# Nanobody mutations at the interface with a bacterial toxin

Target, a bacterial toxin: MTKQMINYVTVPEFDKDFKTLSKKFRTLEKDFGHMKKYTIETFYEKGVPTTAFVPIEGFCGENYTSNKMRKFSCQSLKGRGSASGIRVIFIWEEETRKITFIEIYFKADQANENKERLQKFIKENFG

Starting nanobody, numbered sequentially along the chain: EVQLVESGGGLVQAGDSLRLSCTASGRIFIFPSMAWFRQAPGKEREFVSVIDRSDGSTDYADSVRGRFSISADSAKNTVYLQMNSLKPEDTAVYYCAVSSWSNVSLLSSPSQYAHWGQGTQVTVSS

The two are predicted to dock like this:
């Protein structure tokens, strides 16, 4: 089986989101790494189906898919399992096998993703 | 960006133990895997050990298995290499490195690592 590495990048706004949330949720870095390994890489590298993230309607194109991860386990949010309320927005590009992390937020602080941020990124990068 | 600082190297005698540390700073959250490599004069950089800090999984080169132990302190963004029963052939510059890839059993090639420390010298005399 051919090994295919995913290229991970972040936008500057994601880095700021992550830093802010890490102050509130001290396990976030470990949880994020766990999510990458057992959800993202399991789906994109091994083809194992998941319900943890879904495409965002209206923000997908021929060569990219915007996704919202709704099942994110956060150890700092004890007793909630994957229903932690942490949301991750990311874009997958099939040809380059690239994932760009756009936004991470806590649902109690922000009900939905910032669609203007997502729309701007798509316009600048995919036209 | 990402900075890696190794420490703990030195001159010891065969049979001694030594503990190396690697502290990471910067944008490390995208890099769950941290590894040790080593390079003796005139030789290629060789894999020693790796840990995935997200789940604690580890792997070791056969030449060090059973003698070396890798561990992580997530609170300090630090990875340790405990080196026991040191031999003259363990003499090398030891480098810390990070990878965004999570499958430790496949992370033995230097080309899989995005950022590297400056290295710390370990010298084992007989």
């Amino acid at each position: 089986m051919t090994k295919q590495m995913i290229n991970y990048v972040t936008v500057p706004e994601f880095d700021k989101d992550f830093k802010t949330l890490s102050k509130k949720f001290r396990t976030l870095e470990k949880d994020f790494g766990h999510m990458k390994k057992y959800t993202i890489e399991t789906f994109y590298e091994k083809g194992v189906p998941t319900t943890a993230f879904v495409p965002i309607e209206g923000f997908c194109g021929e060569n990219y898919t915007s996704n919202k991860m709704r099942k994110f386990s956060c150890q700092s949010l004890k007793g909630r399992g994957s229903a932690s309320g942490i949301r991750v927005i990311f874009i997958w590009e099939e040809e380059t096998r690239k994932i760009t992390f756009i936004e991470i937020y806590f649902k109690a602080d922000q009900a939905n993703e910032n669609k203007e941020r997502l729309q701007k990124f798509i316009k600048e990068n995919f036209g | 960006e990402v900075q890696l600082v190794e420490s703990g190297g030195g001159l010891v005698q065969a049979g001694d133990s030594l503990r190396l540390s690697c502290t990471a700073s910067g944008r490390i959250f995208i890099f769950p895997s941290m590894a040790w490599f080593r390079q003796a004069p005139g030789k290629e950089r060789e894999f020693v050990s790796v840990i995935d800090r997200s789940d604690g999984s580890t792997d070791y080169a056969d030449s060090v298995r059973g003698r070396f132990s890798i561990s992580a302190d997530s609170a300090k963004n630090t990875v340790y290499l405990q080196m026991n029963s040191l031999k003259p052939e363990d003499t090398a510059v030891y480098y810390c490195a990070v990878s965004s890839w999570s499958n430790v059993s496949l992370l033995s090639s230097p080309s899989q690592y995005a950022h590297w420390g400056q290295g710390t010298q370990v010298t084992v005399s007989s």

All structures and binding outcomes described here are predictions from modelled complexes, not measurements.

## The target's N-terminal segment and nearby helices

Mutating the binder's CDR3 tryptophan 101 to tyrosine raises predicted affinity. Trp101 lies against target Lys3, Gln4 and Met5. Tyr101 keeps Met5 but turns toward Glu41 and Glu45, hydrogen bonding to the latter. The smaller ring may fit better between loop and helix, and this candidate becomes the current lead.

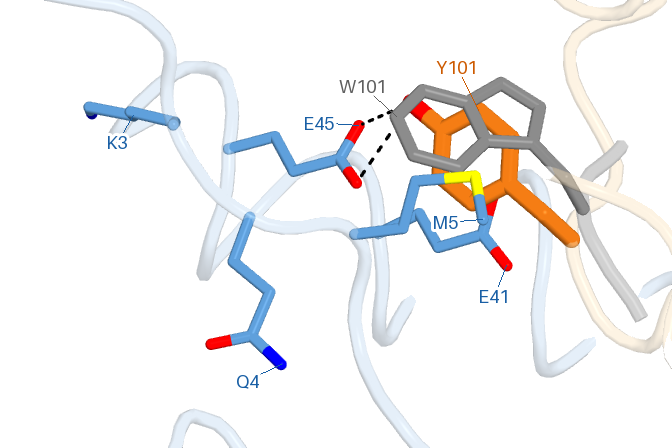
Tryptophan 101 to tyrosine near target Met5, Glu41 and Glu45, with the old side chain gray, the new one orange and target residues blue. The close-ups each come from a single predicted structure, whose polar contacts are dashed; only those that persist from model to model count as bonds in the text.

With isoleucine 30 to leucine in CDR1 and serine 57 to aspartate in CDR2, computed binding goes up. Leu30 retains contact with target Tyr8 and a backbone hydrogen bond to Lys36, while exchanging Val9 for the target's Thr10 and Phe101. Asp57 replaces a hydrogen bond to target Lys37 with a salt bridge. Either mutation could explain the gain, and both are kept.

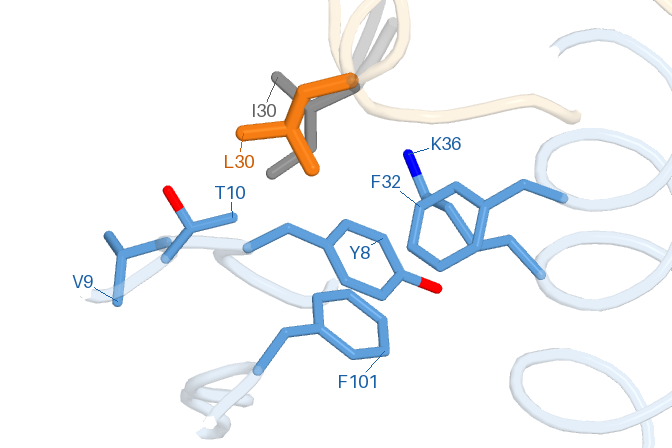
Isoleucine 30 to leucine beside target Tyr8, Val9, Thr10, Lys36 and Phe101.

Predicted binding is weaker with isoleucine 28 to alanine in CDR1. Both side chains only graze target Glu29, so direct contacts explain little. Binder Phe29 gains a backbone hydrogen bond to Glu29 but loses contact with Asp15, and Tyr101 loses its bond to Glu45. The lead retains Ile28.

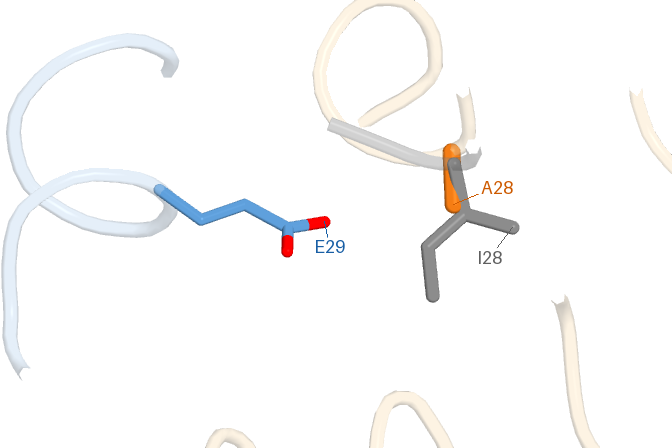
Isoleucine 28 to alanine next to target Glu29.

## The helical face opposite CDR1 and CDR2

Changing CDR1 phenylalanine 29 to leucine makes predicted affinity fall sharply. Phe29 nestles among target Thr10, Phe14, Asp15, Phe18, Glu29 and Phe32, whereas the leucine candidate has no reliable modelled placement. Leucine is hydrophobic but probably cannot replace a flat ring in this aromatic pocket.

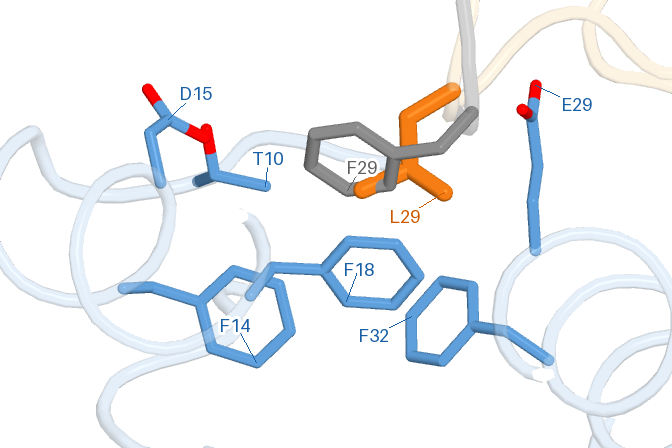
Phenylalanine 29 to leucine among target Phe14, Phe18 and Phe32.

Together, isoleucine 28 to threonine and CDR3 alanine 114 to aspartate are predicted to be highly damaging. In the lead, Ile28 brushes target Glu29 and Ala114 has no consistent target contact. The candidate cannot be positioned with confidence, and the earlier contacts do not show which mutation is responsible.

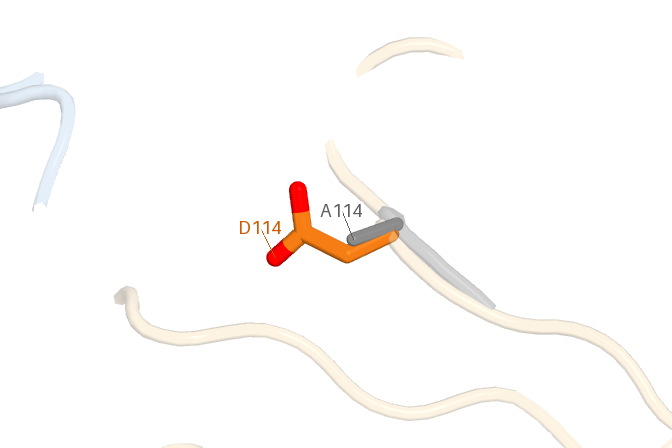
Alanine 114 to aspartate, overlaid on the earlier design's pose, with no target residue near enough to draw.

Computed binding drops steeply with aspartate 52 to tyrosine in CDR2. Asp52 forms a salt bridge with target Lys37, and the mutant yields no dependable complex. Tyrosine removes the charge and adds a large ring that may crowd the helix.

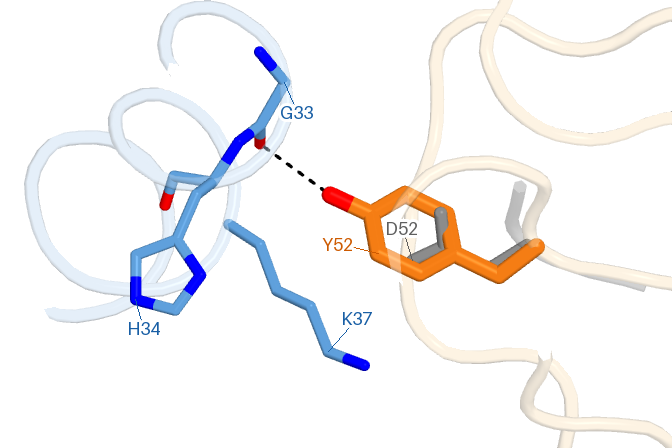
Aspartate 52 to tyrosine near target Gly33, His34 and Lys37.

For phenylalanine 29 to isoleucine, predicted binding is much weaker. The model again finds no convincing arrangement without the ring that meets target Phe14, Phe18 and Phe32. A second aliphatic side chain thus suggests that hydrophobicity alone is insufficient here.

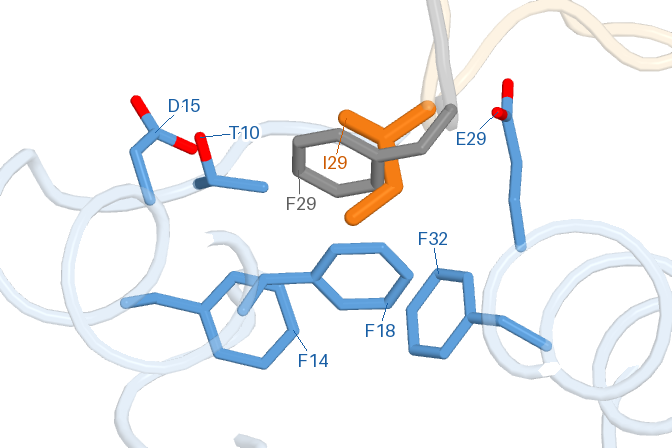
Phenylalanine 29 to isoleucine with target Phe14, Phe18 and Phe32.

The modelled interface deteriorates severely when phenylalanine 29 to glutamine is paired with CDR2 serine 54 to tryptophan. Glutamine offers a polar amide to the aromatic pocket, while tryptophan adds bulk where Ser54 rests against target Gly33. Either could account for the absence of a well-defined complex.

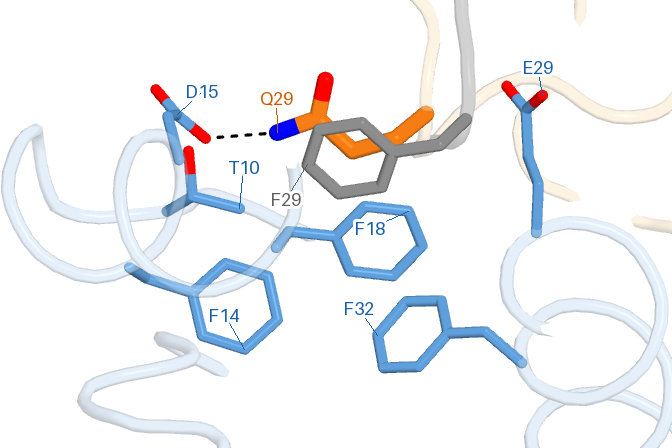
Phenylalanine 29 to glutamine amid target Thr10, Phe14, Phe18 and Phe32.

## Around target Lys36 and Lys37

Serine 102 to arginine, in CDR3, greatly lowers predicted affinity. Ser102 sits against target Lys37, bonds to it through the backbone and hydrogen bonds to Glu41. The arginine candidate has no trustworthy placement, perhaps because a long, positive side chain is poorly accommodated beside that lysine.

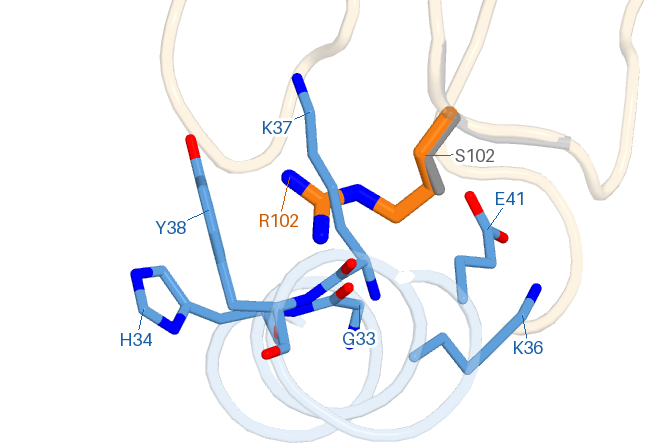
Serine 102 to arginine, overlaid on the earlier design's pose, near target Lys36, Lys37 and Glu41.

With leucine 30 to tryptophan, computed binding goes far down. Leu30 fits against the target's Tyr8, Thr10 and Phe101, with its backbone bonded to Lys36. No reliable complex emerges with tryptophan, which probably overfills a space that accepts leucine or isoleucine.

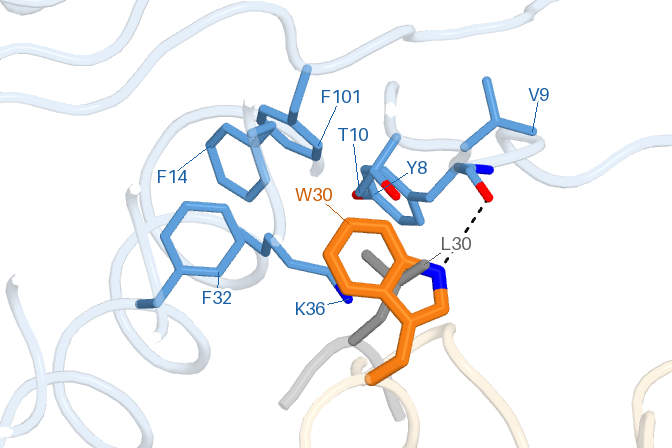
Leucine 30 to tryptophan among target Tyr8, Thr10, Lys36 and Phe101.

## The Glu29 to Lys36 stretch of target helix

On its own, isoleucine 28 to threonine is predicted to be advantageous. Threonine keeps the branched shape and turns a glancing contact with target Glu29 into a hydrogen bond. Binder Phe29 also gains a backbone bond to Glu29 and Arg27 settles against Asp15, although Tyr101 loses its bond to Glu45. Thr28 joins the lead. This result implicates Asp114 in the earlier double mutant, possibly through an effect on the nanobody's own conformation.

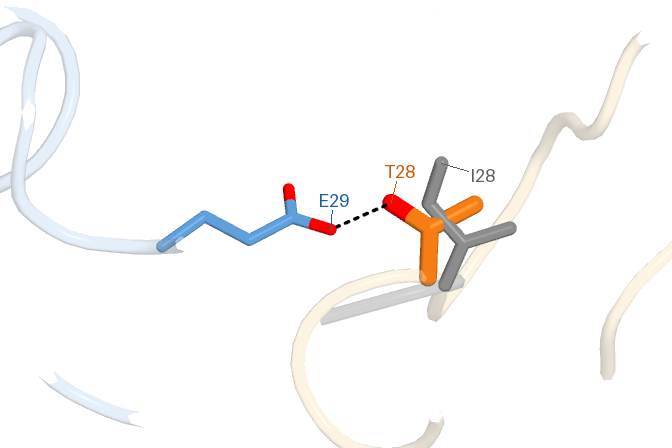
Isoleucine 28 to threonine beside target Glu29.

Predicted affinity falls with proline 32 to aspartate in CDR1. Pro32 scarcely reaches target Lys36, whereas Asp32 forms a salt bridge with it. However, Thr28 loses its hydrogen bond to Glu29. Removing proline's constraint may unsettle the loop, and the candidate is set aside.

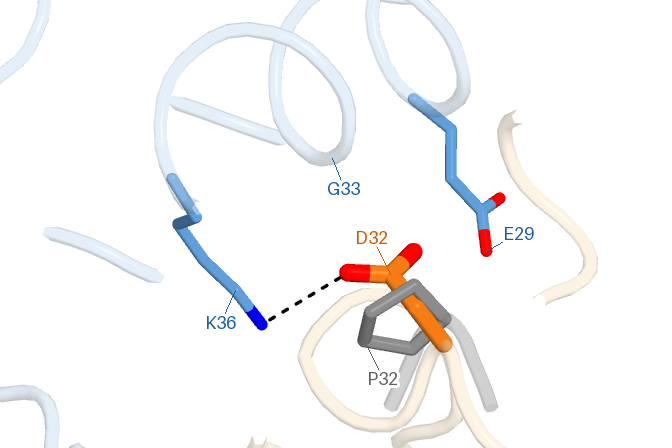
Proline 32 to aspartate near target Glu29, Gly33 and Lys36.

Combining proline 32 to aspartate with aspartate 57 to serine also gives weaker predicted binding than the current lead. Asp32 again pairs with target Lys36, while position 57 reverts from a salt bridge to a hydrogen bond with Lys37. Binder Thr28 and Phe29 lose their bonds to Glu29, and Ser102 loses its backbone bond to Glu41. New contacts from Tyr101 to Glu45 and Leu107 to Met5 apparently do not compensate.

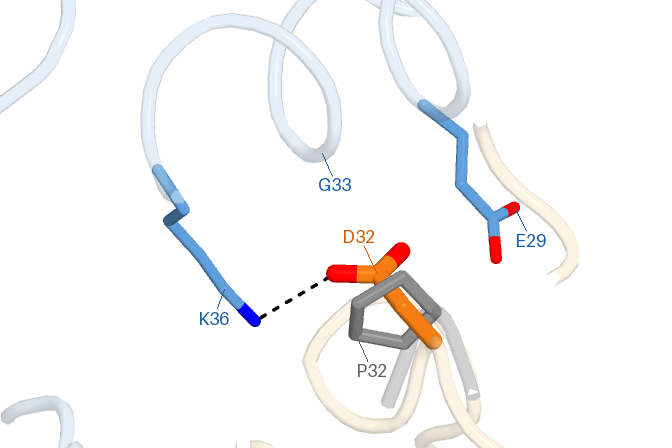
Proline 32 to aspartate with target Glu29, Gly33 and Lys36.

## Contacts across the three CDRs

The pairing of phenylalanine 29 to threonine with tyrosine 101 to isoleucine sharply reduces computed binding. The first removes the ring from the aromatic pocket, and the second replaces one lying against target Met5, Glu41 and Glu45. The binder's position becomes uncertain. Earlier results make the loss of Phe29 a sufficient explanation, so little can be concluded about Ile101.

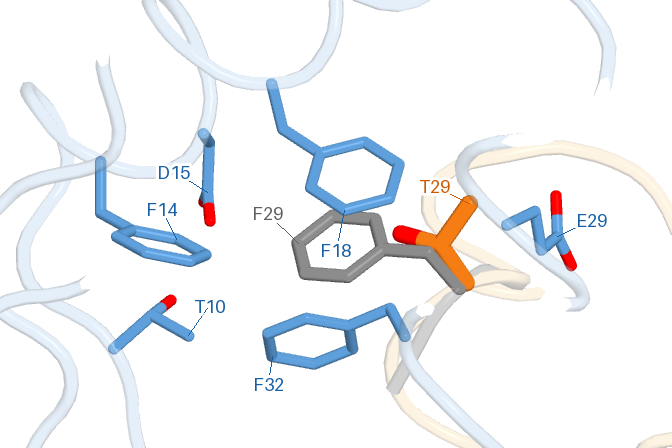
Phenylalanine 29 to threonine, overlaid on the earlier design's pose, among target Phe14, Phe18 and Phe32.

Predicted binding is far weaker after serine 54 to arginine and aspartate 55 to glutamate, both in CDR2. In the lead, Ser54 lies close to target Gly33 and His34, while Asp55 forms a salt bridge with Lys37 and a hydrogen bond with Tyr38. The candidate has no credible bound arrangement. Both replacements are longer, and either may disturb this close approach.

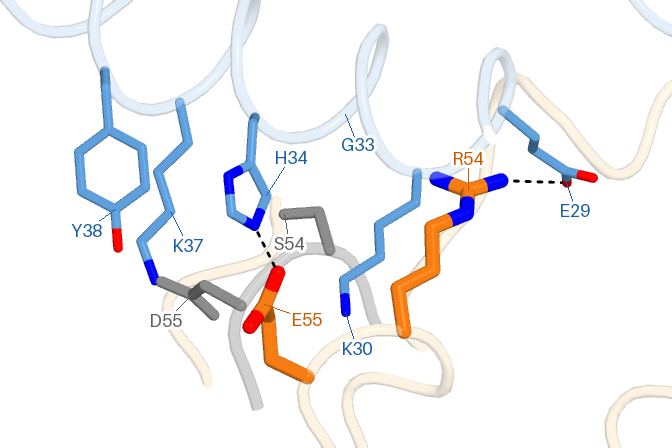
Serine 54 to arginine and aspartate 55 to glutamate facing target Gly33, His34, Lys37 and Tyr38.

Serine 54 to glutamine with serine 102 to tryptophan is predicted to be severely damaging. The serines sit against target Gly33 and His34, and Lys37 and Glu41, respectively. Enlarging both leaves the complex unresolved. Crowding is plausible, although the two effects cannot be separated.

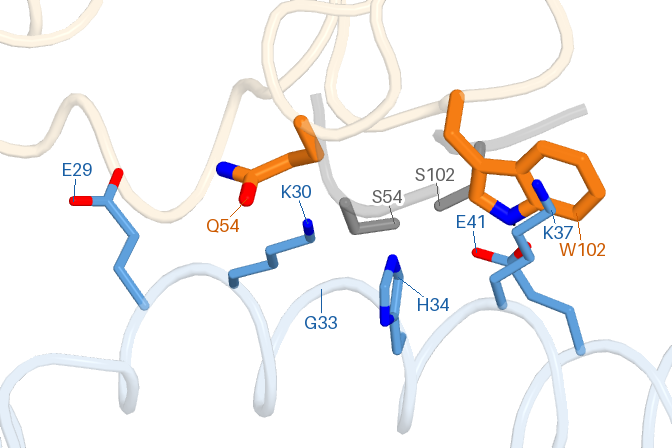
Serine 102 to tryptophan and serine 54 to glutamine near target Gly33, His34, Lys37 and Glu41.

When proline 32 to aspartate accompanies serine 33 to asparagine in CDR1, the modelled interface improves. Asp32 forms its salt bridge with target Lys36, while neither Ser33 nor Asn33 makes a lasting target contact. Binder Leu30 and Ser100 give up backbone bonds to Lys36. Leu30 trades target Phe101 for Val9, and Ser100 now hydrogen bonds to the backbone of Tyr8. Since Asp32 alone lowers predicted affinity, Asn33 makes the difference in this pairing, perhaps by reshaping the loops. Both are carried forward.

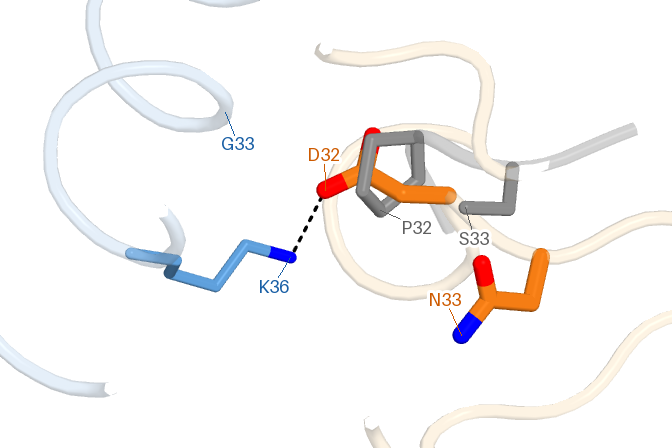
Proline 32 to aspartate and serine 33 to asparagine near target Gly33 and Lys36.

Predicted affinity rises with aspartate 52 to serine and tyrosine 101 to leucine. Ser52 gives up the salt bridge and only skims target Lys37, suggesting that bulk, more than lost charge, was the difficulty with Tyr52. Leu101 keeps the contacts that Tyr101 now makes with target Met5 and Asn7, while binder Ser102 gains Ile6 and Leu107 gains Met5. CDR3 may fit the N-terminal segment more closely, but neither mutation is isolated. Both enter the lead.

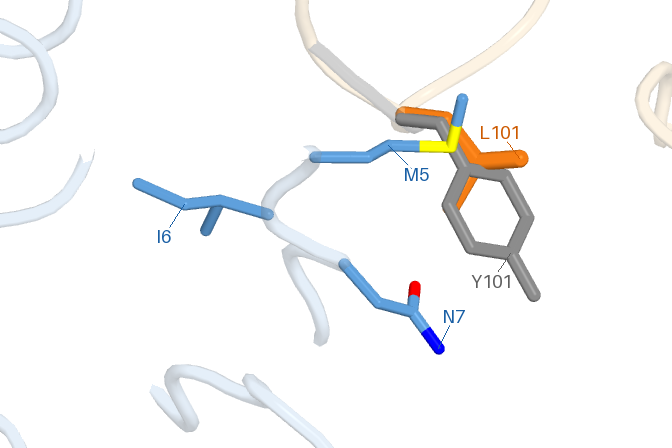
Tyrosine 101 to leucine beside target Met5, Ile6 and Asn7.

## The complex as a whole

The best design overall carries Thr28, Leu30, Asp32, Asn33, Ser52, Asp57 and Leu101. Its interface is confidently modelled, and its predicted binding is much stronger than that of the starting nanobody.

Final sequence: EVQLVESGGGLVQAGDSLRLSCTASGRTFLFDNMAWFRQAPGKEREFVSVISRSDGDTDYADSVRGRFSISADSAKNTVYLQMNSLKPEDTAVYYCAVSSLSNVSLLSSPSQYAHWGQGTQVTVSS

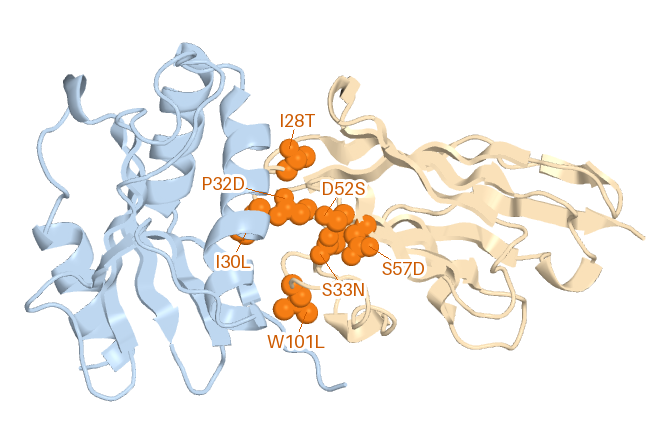
The final complex, with the target pale blue, the binder pale orange and side chains that differ from the start shown as orange spheres.

The predictions favor an aromatic anchor at binder position 29, with phenylalanine meeting target Phe14, Phe18 and Phe32. Beside it, they favor a medium-sized aliphatic residue at 30 against Tyr8, Val9 and Thr10, and a hydrogen-bonding threonine at 28 facing Glu29.

Complementary charges surround this anchor in the model. Binder Arg27 pairs with target Asp15, Arg53 with Glu29, Asp55 with Lys37 and Asp32 with Lys36, the last being advantageous only alongside Asn33. Salt bridges from positions 52 and 57 are absent from the final complex.

In CDR3, the predictions favor Ser100 and Ser102 bonding to the backbone of target Tyr8 and Ile6, with leucines at 101, 106 and 107 gathered around Met5. They disfavor replacing Phe29, trimming position 28 to alanine, and introducing bulky side chains at 30, 52 or 102. Larger residues at 54 and aspartate at 114 also appear unfavorable, although that evidence comes only from combined mutations.